Comparing minibinder variants against a hemerythrin-like protein

The target is a hemerythrin-like metal-binding protein from Geobacteraceae.

Target sequence: METSSATFTPTALHPHDEPRQCDSRYRSIIGRLNQMLDKLRRQPGCDLSGELDQLVTATLTHIGPEESFMALVAFPGAREHRLCHESISIDTAKLRYRLEMGKGALADEVEQIRALWLEHIEVHDRLFEAFLTSRG

Starting binder sequence: SKEERVETARKIARVALRAIRRRKAAGRVNLVAIDFLIFYLKLILEGVGEAGEEVIREFERKLNEILTAN

Nothing here comes from experimental measurement; structures and binding outcomes alike are computed predictions.

Q: How does the binder with Arg5Gln/Ile44Thr compare with the starting design?

A: It is predicted to outperform it. Neither original residue, Arg5 in the binder's first helix or Ile44 in its second, holds a lasting contact with the target. Now Gln5 rests against target Arg20, Thr44 hydrogen-bonds to target Gln21, and binder Phe36 gains a contact with target His62. Neutral polar side chains plausibly suit this polar patch, though the credit cannot be divided between them. Both substitutions are carried forward as the running best.

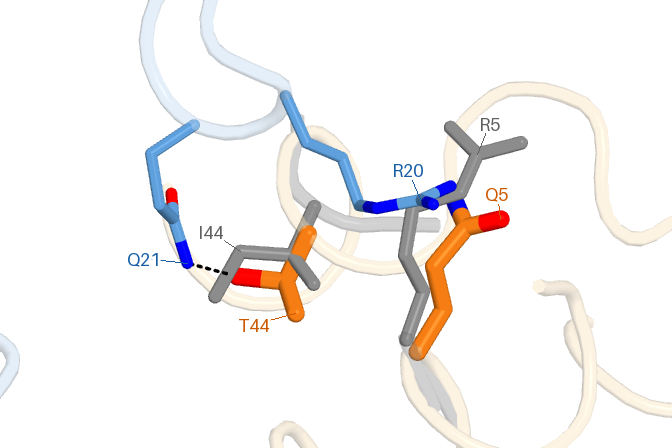
Arg5Gln/Ile44Thr is shown near target Arg20 and Gln21, with old side chains in gray, new ones in orange and target residues in blue. Dashes in these pictures mark polar contacts in a single prediction; the text goes by what most predictions agree on, which may be fewer bonds.

Q: Suppose we drop Ser1Tyr from the panel. Would we miss a better binder?

A: No, predicted binding declines. Ser1, at the binder's tip, has no regular partner, whereas tyrosine lies against target Arg20 and hydrogen-bonds to it. The added contacts look favorable and do not explain the decline. Ser1 stays.

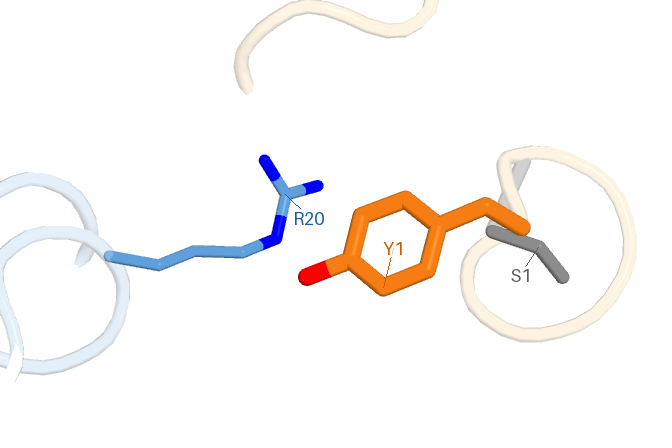
Ser1Tyr is shown beside target Arg20.

Q: Is Ala33Phe expected to enhance affinity or reduce it?

A: It is expected to reduce it greatly. Ala33, in the binder's second helix, fits against target Ser68 and Leu72. With phenylalanine there, the binder cannot be placed reliably on the target. The likely reason is that a space suited to a methyl group cannot take a rigid aromatic ring.

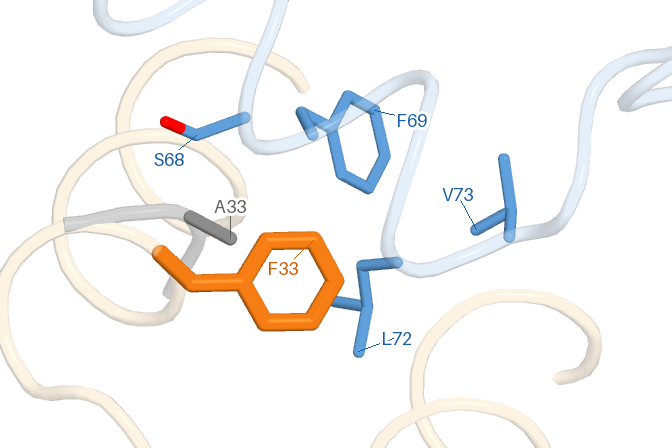
Ala33Phe is laid onto the earlier design's pose, beside target Ser68, Phe69, Leu72 and Val73.

Q: How does Ser1Gln measure up to the running best?

A: It probably matches it, with little change in predicted binding. Neither serine nor the longer glutamine engages the target consistently, so this looks like an exchange of one exposed polar group for another. The substitution is not kept.

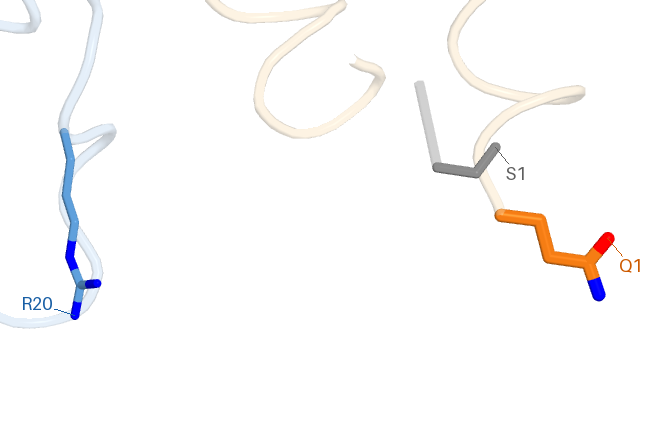
Ser1Gln is shown with target Arg20.

Q: Would leaving out Arg14Leu mean overlooking a better binder?

A: No, modelled binding weakens. Arg14, in the binder's first helix, only grazes Gly136 at the end of the target chain, and leucine loses even that. A long, charged side chain may suit this edge better than a hydrophobic one, although so faint a contact is thin evidence.

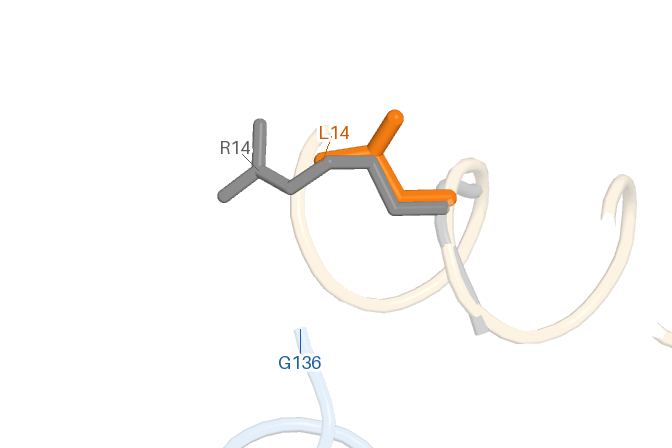
Arg14Leu is shown near target Gly136.

Q: Should we expect Ile12Thr/Phe36Tyr to raise affinity or lower it?

A: It is expected to lower it sharply. In the running best, binder Ile12 leans on target Leu132, and binder Phe36 nestles among target His62, Pro65, Glu66 and Phe69. The variant has no dependable binding arrangement. Each substitution brings a hydroxyl into a nonpolar contact, where it may shed water without finding a partner, but this round cannot tell us which does the damage.

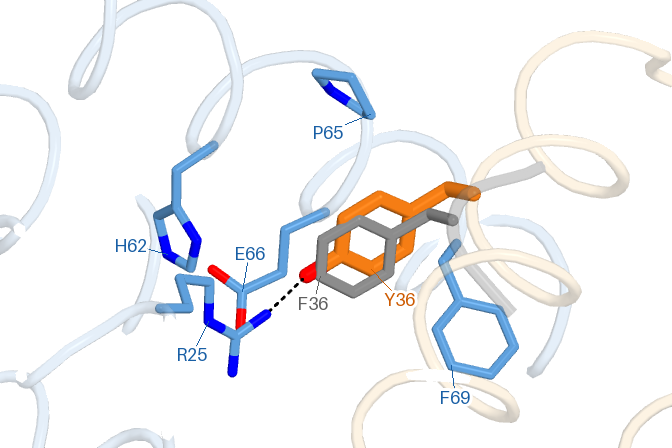
Phe36Tyr is shown among target Arg25, His62, Pro65, Glu66 and Phe69.

Q: How does Ile12Tyr fare against the running best?

A: It is predicted to underperform by a wide margin. Tyrosine still touches target Leu132, as isoleucine does, and binder Phe39 picks up target Arg25. However, binder Arg18 now sits close to target Arg135, bringing like charges together. The larger ring may shift the first helix into a less favorable position, so the running best keeps Ile12.

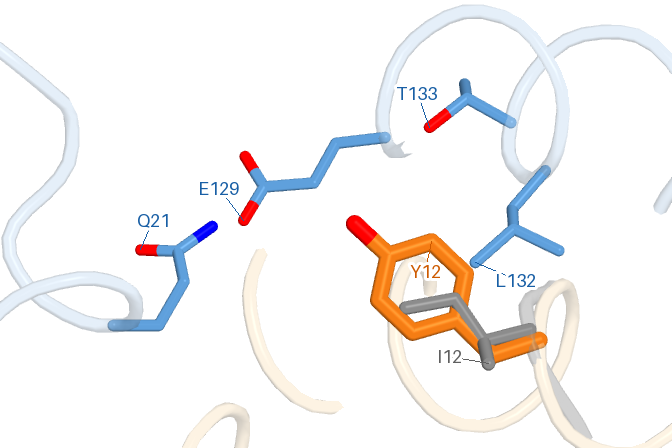
Ile12Tyr is shown with target Gln21, Glu129, Leu132 and Thr133.

Q: If we set Gln5Tyr/Arg18Gln aside, do we lose a better binder?

A: No, computed binding is far worse. Before the change, binder Gln5 touches target Arg20 and binder Arg18 hydrogen-bonds to the backbone of target Arg135. Afterward, no convincing complex emerges. Glutamine may be too short to reach that backbone, or tyrosine too bulky for its site; the two effects cannot be separated.

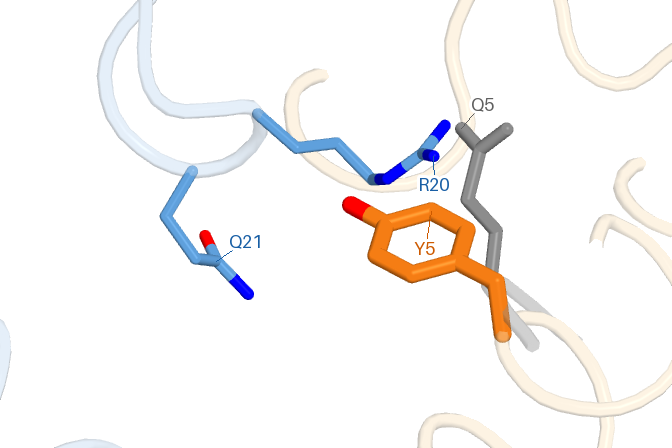
Gln5Tyr is superimposed on the earlier design's pose, near target Arg20 and Gln21.

Q: Is Ala19Ile/Phe36Ser expected to strengthen binding or weaken it?

A: It is expected to weaken it severely. Binder Ala19 sits against target Leu72 and Val73, while binder Phe36 covers target His62, Pro65, Glu66 and Phe69. With both replaced, the binder's placement becomes uncertain. Branched isoleucine could crowd the first site and small, polar serine could leave the second uncovered, and either might be enough.

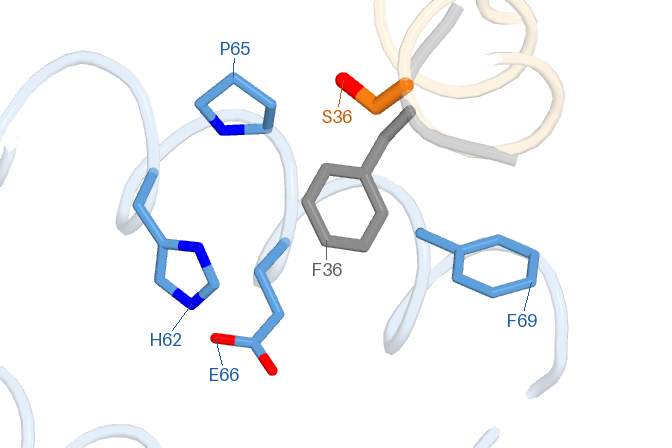
Phe36Ser is laid onto the earlier design's pose, with target His62, Pro65, Glu66 and Phe69.

Q: What does Lys11His do to this binder, relative to the running best?

A: In the prediction it falls far behind. Lys11 reaches from the binder's first helix to lie along target Thr133 and Gly136, and the histidine variant finds no well-defined position on the target. A short, rigid ring presumably cannot follow this surface as lysine's flexible chain does, and the loss of positive charge may also matter.

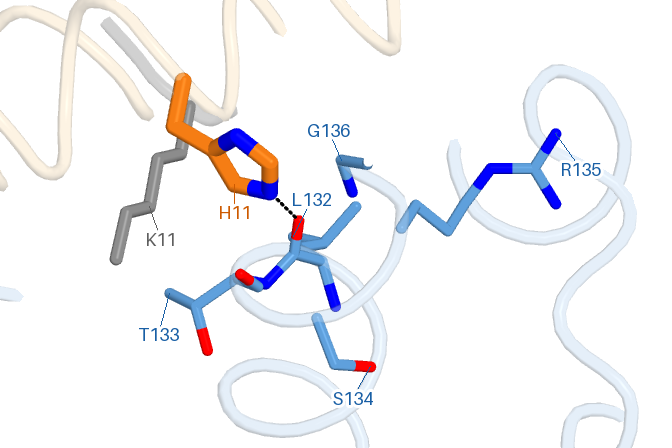
Lys11His is shown beside the target stretch from Leu132 to Gly136.

Q: Say we strike Ser1Gln/Arg14Thr from the panel. Does a better binder go with it?

A: No, predicted binding drops. Binder position 1 stays free of the target, and threonine gives up Arg14's light touch on target Gly136. Since Ser1Gln alone is about neutral, Arg14Thr is the likelier cause. Both leucine and threonine now appear to fall short here, which suggests that arginine's reach or charge is useful.

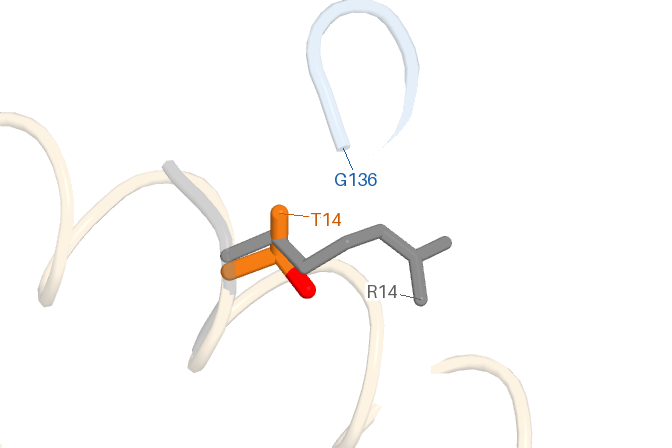
Arg14Thr is shown near target Gly136.

Q: Is Leu43Ser expected to be affinity-enhancing or affinity-reducing?

A: It is expected to be strongly enhancing. Leu43, in the binder's second helix, presses on target Gln21, Ser24 and Arg25, all of them polar. Serine keeps only the contact with Arg25, but its neighbors do more: binder Phe39 meets target Arg25, and binder Tyr40 settles against target Phe128 and hydrogen-bonds to target Glu129. Removing a bulky hydrophobic group from a polar patch plausibly lets the helix seat more fully. Leu43Ser joins the running best.

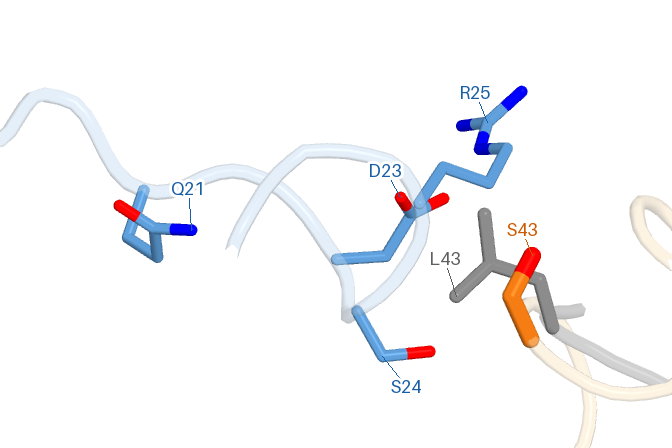
Leu43Ser is shown with target Gln21, Asp23, Ser24 and Arg25.

Q: How does Arg23Ala compare with this new running best?

A: It is predicted to match it. Binder Arg23 hydrogen-bonds to the backbone of target Ala71 and lies against target Leu72. Alanine merely brushes Leu72, and binder Tyr40 also loses contact with target Phe69. The hydrogen bond seems to be worth little overall, perhaps because water can satisfy the same groups. With nothing gained, Arg23 stays.

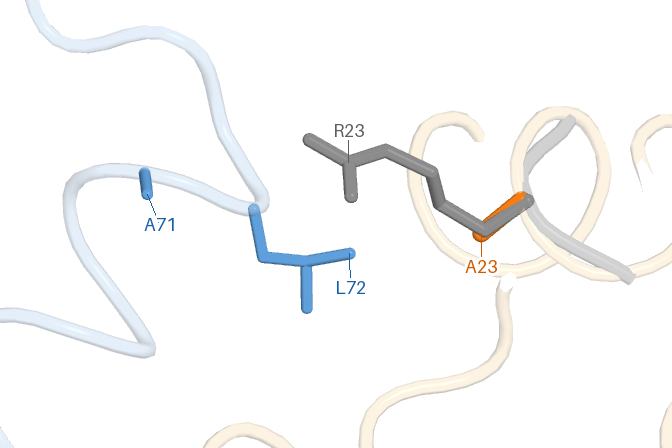
Arg23Ala is shown beside target Ala71 and Leu72.

Q: Would passing over Ala33Met cost us a better binder?

A: No, modelled binding declines. Methionine touches the same target residues as alanine, namely Ser68, Phe69 and Leu72. Elsewhere, the hydrogen bonds from binder Arg23 to target Ala71 and from binder Tyr40 to target Glu129 disappear. Together with Ala33Phe, this round suggests that extra bulk here props the surfaces apart, with flexible methionine perhaps easier to accommodate than a ring.

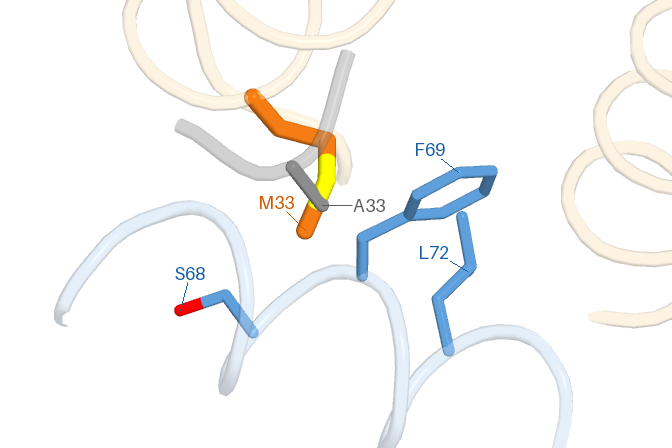
Ala33Met is shown against target Ser68, Phe69 and Leu72.

Q: Do we expect Arg23Met to increase affinity or decrease it?

A: It is expected to decrease it. Methionine keeps the contact with target Leu72 but cannot donate a hydrogen bond to the backbone of target Ala71, and binder Tyr40 loses its bond to target Glu129. Alanine also lacks the Ala71 bond at no evident cost, so that loss alone is no explanation. Methionine may instead disturb how the binder sits.

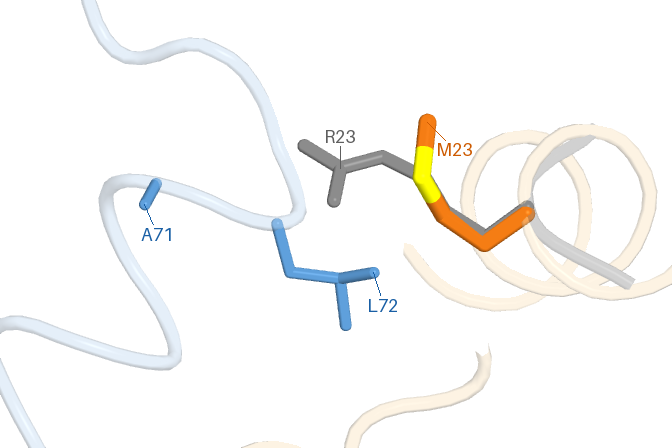
Arg23Met is shown beside target Ala71 and Leu72.

Q: Where does Leu37Ala stand against the running best?

A: It is predicted to outperform it. Alanine, in the binder's second helix, still touches target Phe69, as leucine does. Meanwhile, binder Ala33 loses its contact with that ring, and the hydrogen bonds from binder Arg14 to the backbone of target Gly136 and from binder Tyr40 to target Glu129 are lost. These contacts do not account for the gain, though a smaller side chain may ease crowding around target Phe69. Leu37Ala is kept.

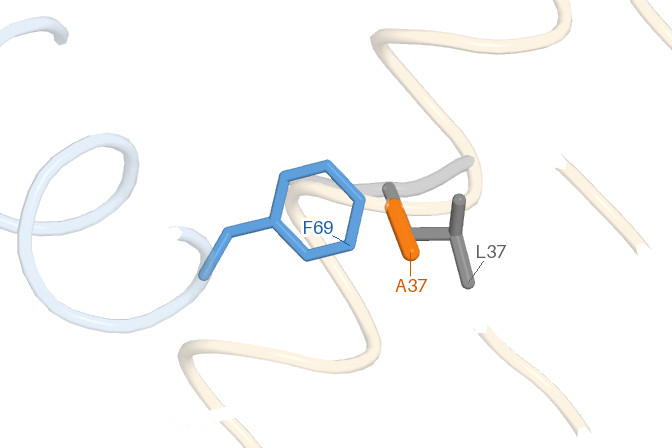
Leu37Ala is shown against target Phe69.

The best design overall carries Arg5Gln/Leu37Ala/Leu43Ser/Ile44Thr. It is predicted to bind far better than the start, and its interface is modelled with confidence.

Final binder sequence: SKEEQVETARKIARVALRAIRRRKAAGRVNLVAIDFAIFYLKSTLEGVGEAGEEVIREFERKLNEILTAN

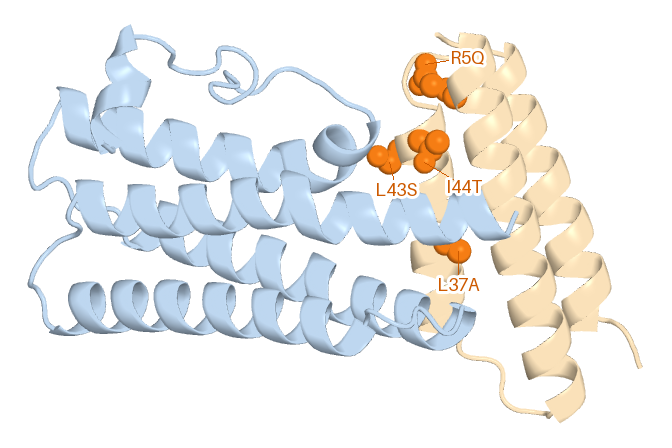
The whole final complex is shown with the target in pale blue, the binder in pale orange and the side chains that differ from the start as orange spheres.

What, then, does this target want from a binder? The predictions favor a largely nonpolar center that mixes large and small side chains. Binder Phe36 covers target His62, Pro65, Glu66 and Phe69, and binder Tyr40 spans target Arg25, Phe69, Phe128 and Leu132. Beside these rings, alanine is preferred at binder positions 33 and 37. From the first helix, binder Ile12, Val15, Ala19 and Ile20 meet the patch formed by target Leu72, Val73 and Leu132. Of these binder residues, Val15, Ile20 and Tyr40 are never varied, and Ala19 and Phe36 change only in pairs, so their individual needs are less certain.

Toward the edges, the predictions favor polar side chains. Small hydroxyl-bearing ones suit binder positions 43 and 44: in the final model, Ser43 hydrogen-bonds to target Ser24 and the backbone of target Arg25, and Thr44 now bonds to target Arg25. Nearby, binder Glu46 forms a salt bridge with target Arg27. Near the end of the target chain, long, positively charged residues are favored at binder positions 11 and 14, and possibly 18. Binder position 23 accepts arginine or alanine, and position 1 serine or glutamine.

The predictions argue against bulk at binder position 33, leucine at 14, 37 or 43, tyrosine at 1 or 12, histidine at 11 and methionine at 23. Across these rounds, they seem to reward side chains whose size and polarity match the local surface more consistently than they reward an added hydrogen bond.